The starting design is a 63-residue minibinder that lays its first and third helices against an NTF2-like N-terminal transpeptidase domain-containing protein from Planctomycetia.

Target sequence, possibly a single domain: MTDRIRRIAPAALLAALAAAAWGCSPGVANPVDPDGARAALKTTLDAWKEGKTPDSLQSASPAIVAQDMEWASGAKLLDYSVVSDKPADANLDARVKLTLSARGKKVEREAKYLVTTSPAVTVFRDMMK

Starting design: SMIEYIIKIGFYVLKNLTRDGALSEEDRDRLASLISKLAANKTEENAEELYEFVMEIPRRMAQ

Folding the sequences together gives this model.
């Protein structure tokens, strides 16, 4: 009458497996690729400096959708220098010193660009701030 | 003028990101609506509203 030594502890094992399944953290669906973003920014600004239009960037690999209102208005980019950049979730925030020629005059700007790498590559100038 | 360039930027972004499948239906419709609103009434307020939404798109489409 002593054969009742069988203890069953299946719930503890299942609870441990369920807890392990919760180890994945939610993340940003499309986090920025910082190296890809820096390359896209360089490709974009090099195209402007070469006298190309934003439309030319659709032939880039990967294709880039770029906007800059000074570029759209016909300013020529003579030179640029990336001052700093910071990855932040889905974007790269970049500060760029631009040397422009507009209506025959050189002007210098500190420009802010917001760069994404997924689902499309974008290089957008932020002129609101 | 600045307003005309903002309209052109709006159309350019709408066209290229729609072609790339990078815009939600909601964002595509809102962008088109803001472009139409500015084109119909060329005020600085409407231009700022459109340009602000354009600058939100990189964050919105990455979600």
């Amino acid at each position: 009458m002593t054969d009742r030594i069988r203890r069953i502890a299946p719930a503890a094992l299942l609870a441990a497996l369920a807890a392990a399944a919760w180890g994945c953290s939610p993340g940003v669906a499309n986090p920025v690729d910082p190296d890809g973003a820096r390359a896209a920014l360089k490709t974009t600004l090099d195209a402007w400096k070469e006298g190309k239009t934003p439309d030319s960037l659709q032939s880039a690999s990967p294709a880039i959708v770029a906007q800059d209102m000074e570029w759209a208005s016909g300013a020529k980019l003579l030179d640029y220098s990336v001052v700093s950049d910071k990855p932040a979730d889905a974007n790269l925030d970049a500060r760029v010193k631009l040397t422009l020629s507009a209506r025959g005059k050189k002007v210098e700007r500190e420009a802010k660009y917001l760069v994404t790498t997924s689902p499309a590559v974008t290089v957008f100038r932020d002129m609101m701030k | 003028s600045m307003i005309e360039y903002i309209i052109k930027i709006g159309f350019y972004v709408l066209k290229n990101l729609t072609r790339d499948g990078a815009l939600s239906e909601e964002d595509r419709d809102r962008l088109a609506s803001l472009i139409s609103k500015l084109a119909a009434n060329k005020t600085e307020e409407n231009a700022e509203e459109l340009y602000e939404f354009v600058m939100e798109i990189p964050r919105r489409m990455a979600q």

Helix 1 runs past target residues Q58, V65, Q67, M69, A72 and S73. Helix 3 covers the target's strand residues L114, F124 and R125 and reaches the surrounding loops. All structures and binding effects here, however plausible, are computed rather than measured. Each trial makes one substitution in the best design so far and is judged against it.

Problem: Binder F11, on helix 1, has no lasting contact with the target. How does F11→E affect recognition?

Solution: Predicted recognition improves greatly, and E11 is carried forward. The glutamate has no lasting contact either, but binder Y12 now rests against target P54, binder R19 against target Q58, and the backbone of binder M61 hydrogen-bonds to target N30. The benefit appears indirect: perhaps a charged side chain suits this position better than an oily ring.

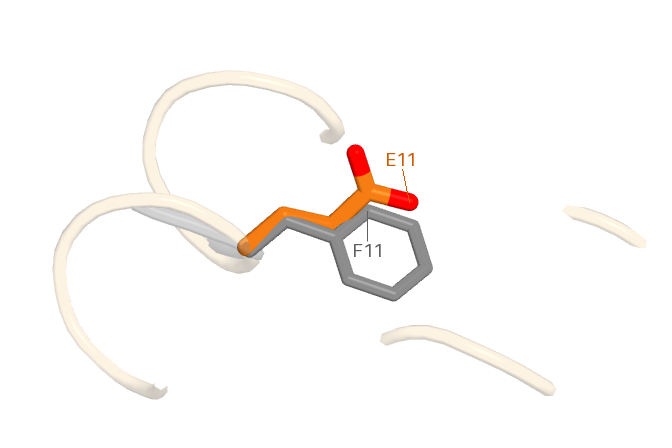
F11→E, with the old side chain gray and the new one orange; target residues, blue in other close-ups, are too distant to draw. The close-ups each come from a single predicted structure, whose polar contacts are dashed; only those that persist from model to model count as bonds in the text.

Problem: Binder P58, on helix 3, sits against target L114, T116 and F124. True or false: P58→I weakens binding.

Solution: True, predicted binding becomes far weaker, and no reliable bound arrangement emerges. Isoleucine is also nonpolar, so the site probably depends on proline's compact ring or the shape it gives the helix.

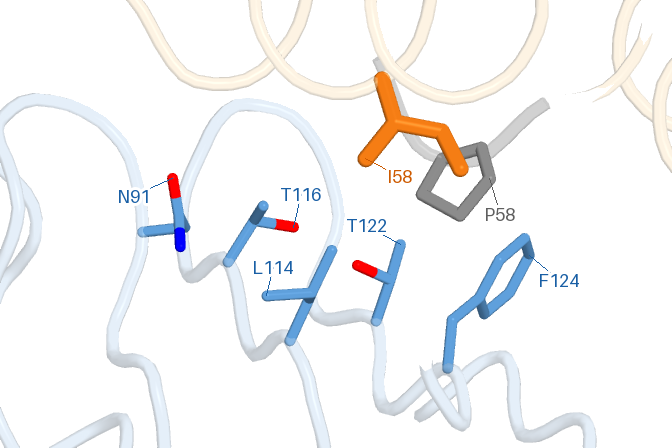
P58→I beside target L114, T116 and F124.

Problem: Binder M55, on helix 3, touches target L114, F124, R125 and D126. Is binding better after M55→Y, or not?

Solution: It is predicted to be worse. Tyrosine keeps target R125 and D126 but trades L114 and F124 for Q67 and M127, while binder Y51 loses its hydrogen bond to the backbone of target R125. Flexible methionine probably follows this hydrophobic surface better than a rigid ring.

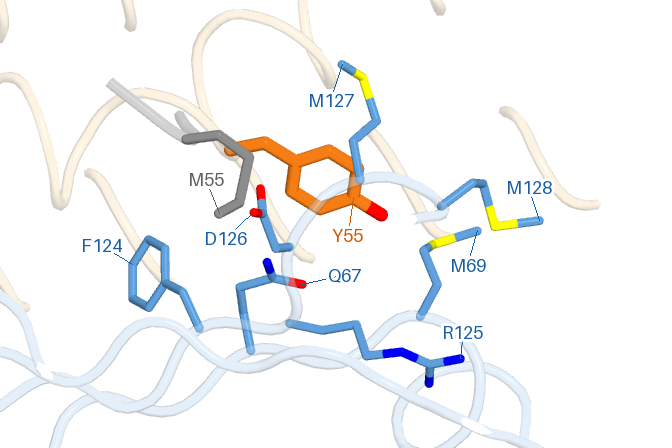
M55→Y among target Q67, F124, R125, D126 and M127.

Problem: Binder I9, on helix 1, lies against target Q67 and M69. What does I9→H do to recognition?

Solution: Recognition is expected to suffer. Histidine holds on to target Q67 but not M69, and a new salt bridge between binder R59 and target D126 does not compensate. A polar ring is likely a poorer partner for methionine than isoleucine is.

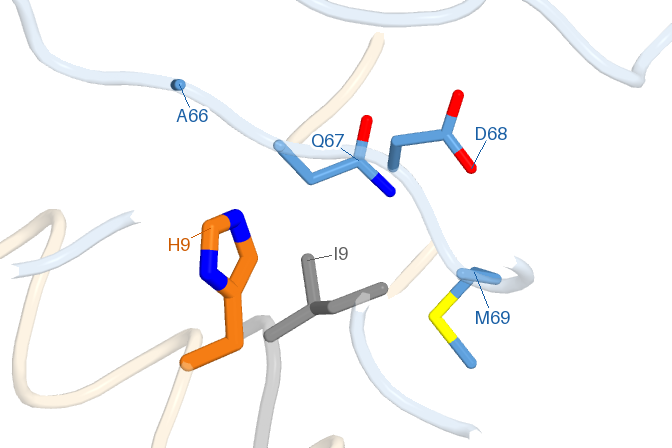
I9→H beside target Q67 and M69.

Problem: Back on helix 3, binder P58 meets target L114, T116 and F124. True or false: P58→S makes a weaker binder.

Solution: True, and by a wide predicted margin. The variant cannot be placed on the target with confidence. Small size alone is apparently not enough, as serine lacks both proline's nonpolar ring and its backbone constraint.

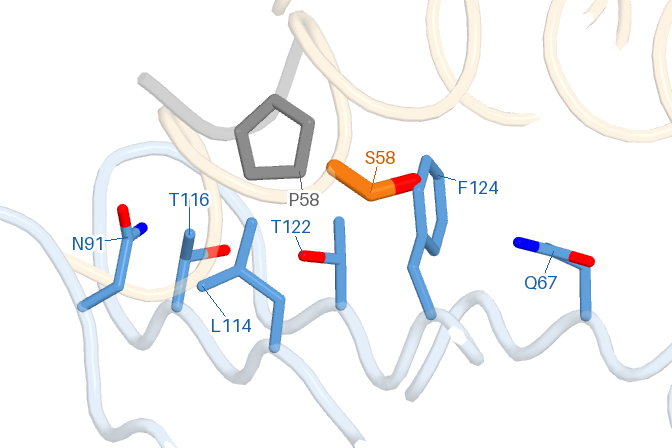
P58→S, laid onto the earlier design's pose, near target L114, T116 and F124.

Problem: Binder I9 contacts target Q67 and M69. Does I9→Y give better binding, or not?

Solution: No, computed binding is far worse. Tyrosine keeps both partners, adds target D68 and A72, and hydrogen-bonds to the D68 backbone. Across the interface, however, binder M61 leaves target T122, and binder A62 loses its backbone-to-backbone hydrogen bond with target N30. The large ring may gain its local contacts by shifting the whole binder.

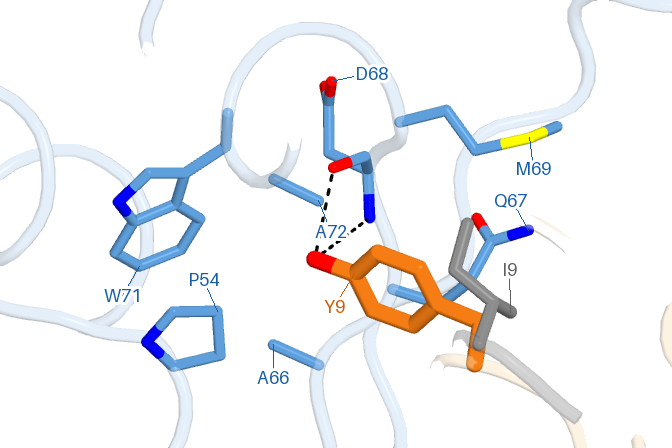
I9→Y among target Q67, D68, M69 and A72.

Problem: With binder I9 still against target Q67 and M69, how does recognition respond to I9→F?

Solution: Modelled recognition declines. Phenylalanine touches target Q67 and F124 and leaves M69, while binder Y12 loses its hold on target P54 and D55. Histidine, tyrosine and phenylalanine all fall short, suggesting that this spot fits a branched aliphatic side chain better than a ring.

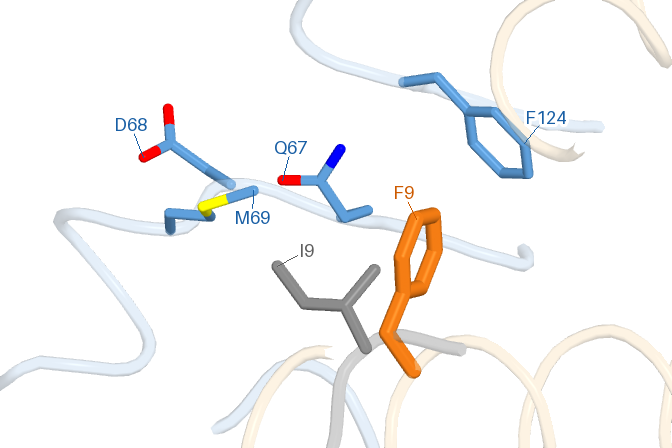
I9→F near target Q67, M69 and F124.

Problem: Binder L17, on helix 1, leans on target V65. True or false: L17→F weakens binding.

Solution: True, the predicted loss is large. Phenylalanine reaches target A120 and T122 as well as V65, but binder Y12 and R19 lose their packing against target P54 and Q58, and binder M61 loses its backbone hydrogen bond to target N30. The extra bulk probably disturbs how the binder sits.

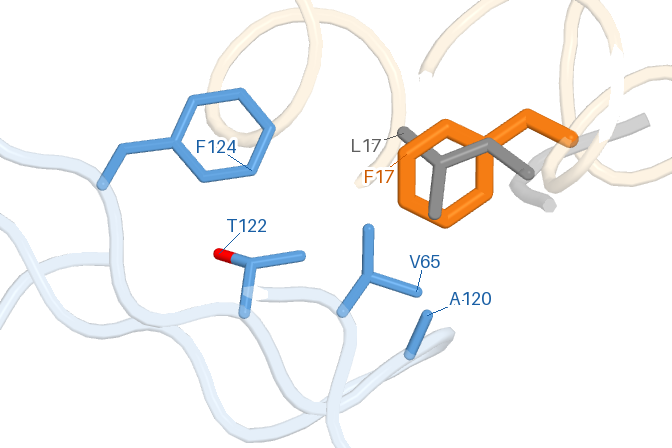
L17→F beside target V65, A120 and T122.

Problem: Binder M2, at the start of helix 1, touches target M69. Is binding better after M2→Q?

Solution: Not better; predicted binding is about unchanged, and M2 stays. Glutamine also touches target M69, so this contact seems to accept a polar chain of similar length.

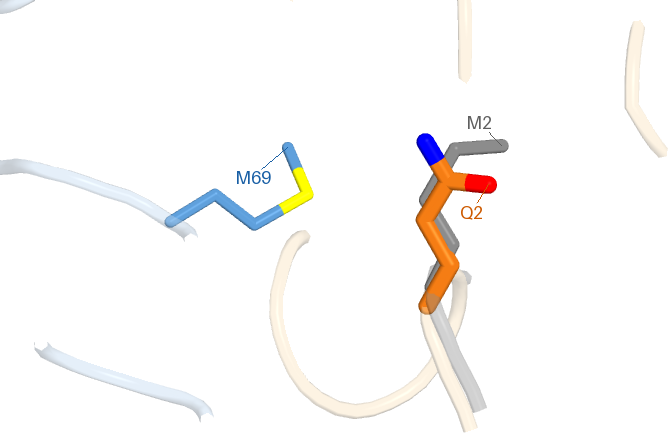
M2→Q next to target M69.

Problem: Binder Y5, on helix 1, rests on the target's helical residues A72 and S73. What is the effect of Y5→L on recognition?

Solution: Recognition is predicted to improve, and L5 joins E11 in the best design so far. Leucine keeps the same partners. Elsewhere, binder A22 meets target P119, binder R59 meets target L114, and the backbone of binder P58 hydrogen-bonds to target N91, although some contacts with target T122 and N30 go. A smaller side chain may let the binder settle more comfortably.

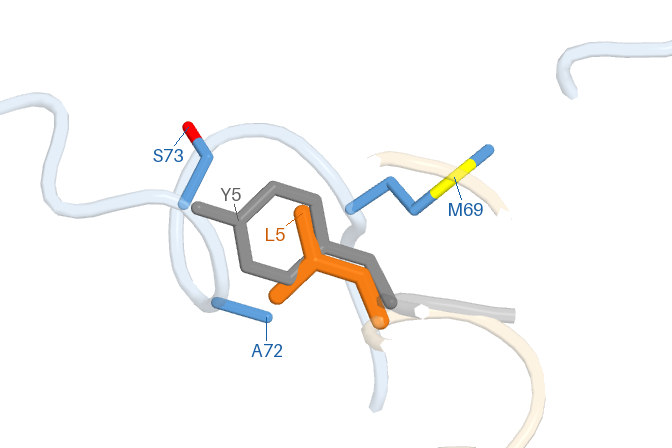
Y5→L beside target A72 and S73.

Problem: Binder Y12, on helix 1, touches target P54 and V65 and hydrogen-bonds to the P54 backbone. True or false: Y12→I makes binding weaker.

Solution: True, modelled binding weakens. Isoleucine only grazes target A66, and binder R19 loses its hydrogen bond to target Q58. A side chain unable to hydrogen-bond may be a poor match for this partly polar patch.

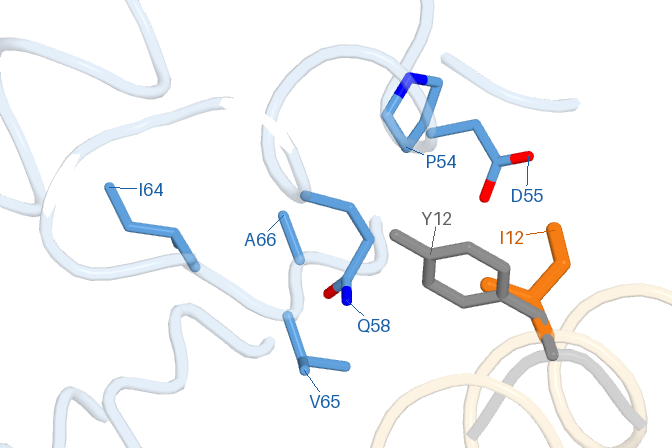
Y12→I near target P54, Q58, V65 and A66.

Problem: Binder D20, late in helix 1, just brushes target V65 and A120. Is binding better with D20→P, or not?

Solution: It is predicted to be much worse, with no convincing bound arrangement. Proline lacks the backbone hydrogen used in helical hydrogen bonds, so it plausibly distorts this end of the helix.

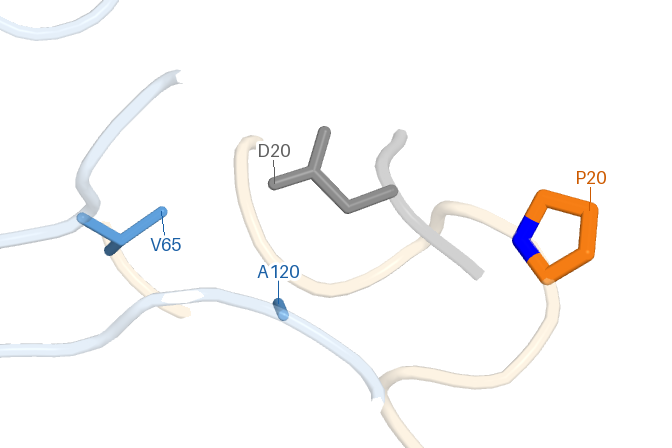
D20→P, laid onto the earlier design's pose, near target V65 and A120.

Problem: Binder P58 now touches target L114 and F124, and its backbone hydrogen-bonds to target N91. How does P58→S affect recognition with binder L5 in place?

Solution: Predicted recognition again suffers badly, and the binder's placement is uncertain. The preference for proline seems to hold whether position 5 carries tyrosine or leucine.

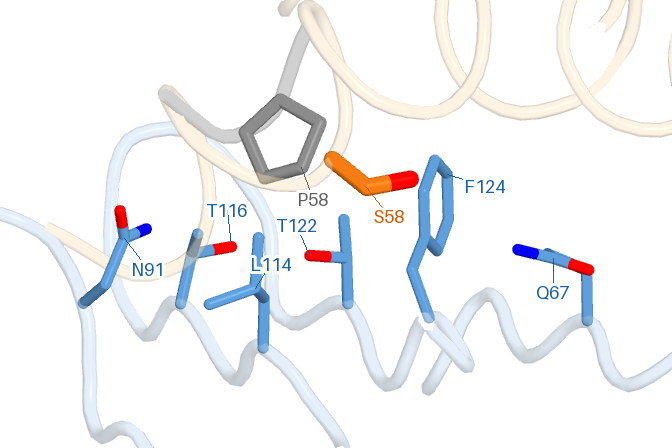
P58→S, laid onto the earlier design's pose, near target N91, L114 and F124.

Problem: Binder D20 has only glancing contact with target V65 and A120. True or false: D20→L weakens binding.

Solution: False, predicted binding strengthens, and L20 is carried forward with L5 and E11. Leucine likewise only skims those residues, but binder Y12 gains a hydrogen bond to target Q58, and binder N16 settles against that glutamine. Removing a charge near nonpolar residues, or steadying the helix, could help; leucine's own contacts do not explain the gain.

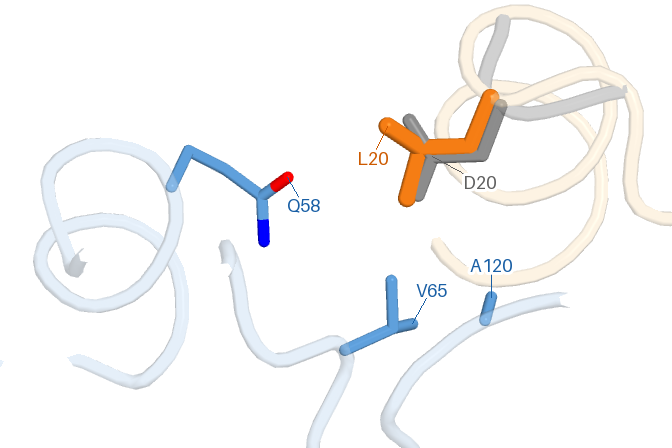
D20→L near target Q58, V65 and A120.

Problem: Binder L17 still rests on target V65. Does L17→Q improve binding, or not?

Solution: No, computed binding is far worse, and no dependable pose is found. Glutamine is roughly leucine's size, so its polar amide is the likely mismatch for the target's valine.

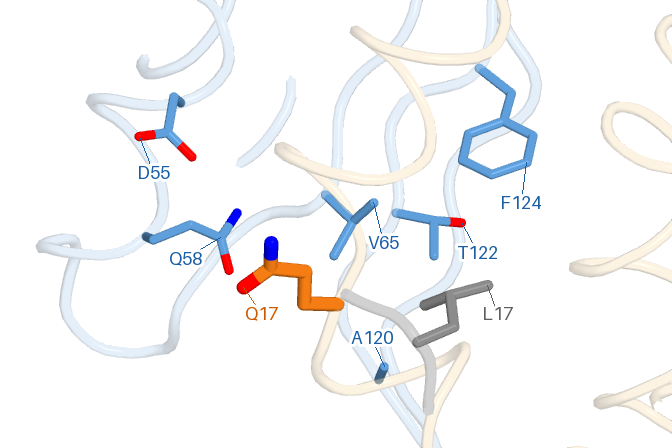
L17→Q, laid onto the earlier design's pose, near target V65, A120 and T122.

Problem: Starting from the same contact between binder L17 and target V65, what does L17→S do to recognition?

Solution: Expected recognition falls sharply. Serine makes no persistent contact, binder Y12 loses its hydrogen bond to target Q58, and binder A22 leaves target P119. Together with phenylalanine and glutamine, this suggests that position 17 needs both moderate size and nonpolar character.

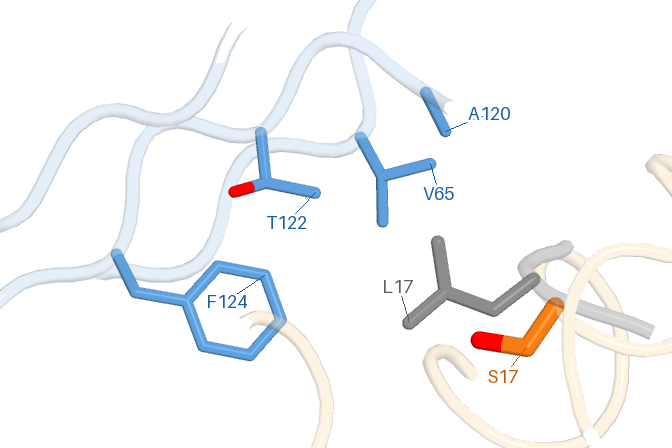
L17→S near target V65, A120 and T122.

Problem: Binder Y12 now lies against target P54 and D55, hydrogen-bonding to their backbones and to target Q58. True or false: Y12→Q makes a weaker binder.

Solution: False; predicted binding hardly shifts, and Y12 stays. Glutamine merely brushes target D55, so tyrosine's contacts may contribute less than their appearance suggests.

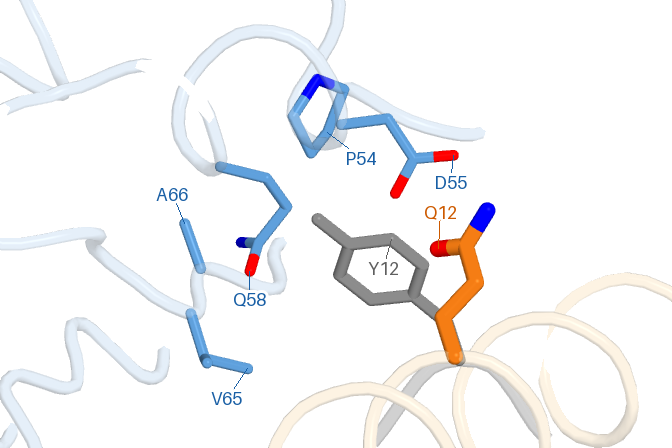
Y12→Q beside target P54, D55 and Q58.

Problem: Binder Y12 retains those contacts with target P54, D55 and Q58. Is binding better after Y12→S, or not?

Solution: Not better; it is modelled as about the same, and Y12 remains. Serine hydrogen-bonds to target D55. Polarity may matter more than size here, although isoleucine was tried before binder L20 was present, making the comparison imperfect.

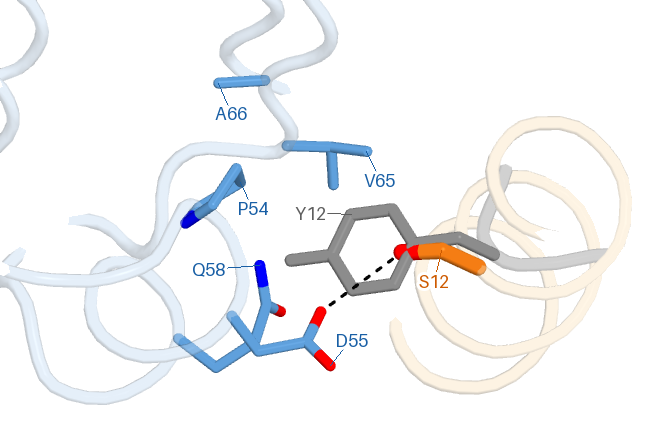
Y12→S beside target P54, D55 and Q58.

The best design overall combines Y5→L, F11→E and D20→L. It is predicted to bind far better than the start, with a confidently modelled interface.

Final design: SMIELIIKIGEYVLKNLTRLGALSEEDRDRLASLISKLAANKTEENAEELYEFVMEIPRRMAQ

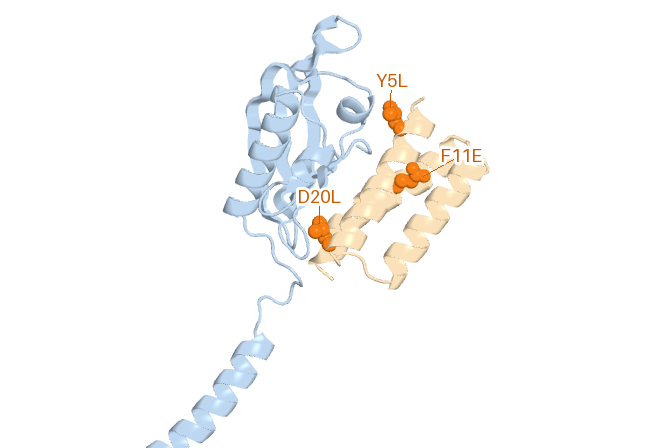
The final complex, with the target pale blue, the binder pale orange and the side chains that differ from the start as orange spheres.

The predictions favor a binder whose nonpolar side chains match this target closely in size and shape. On helix 1, that means branched I9 against target Q67 and M69, and medium-sized L17 against target V65. On helix 3, it means flexible M55 and compact P58 over target L114 and F124. Binder V13 and V54 also meet target F124, binder Y51 hydrogen-bonds to the backbone of target R125, and binder R59 pairs with target D126, though these positions are not varied.

Around that core, the predictions favor leucine at binder positions 5 and 20 and glutamate at 11, while tolerating glutamine at 2 and tyrosine, glutamine or serine at 12. They argue against aromatic rings at 9, 17 and 55, even where these add contacts, and against polar side chains at 17, introducing proline at 20, or giving it up at 58.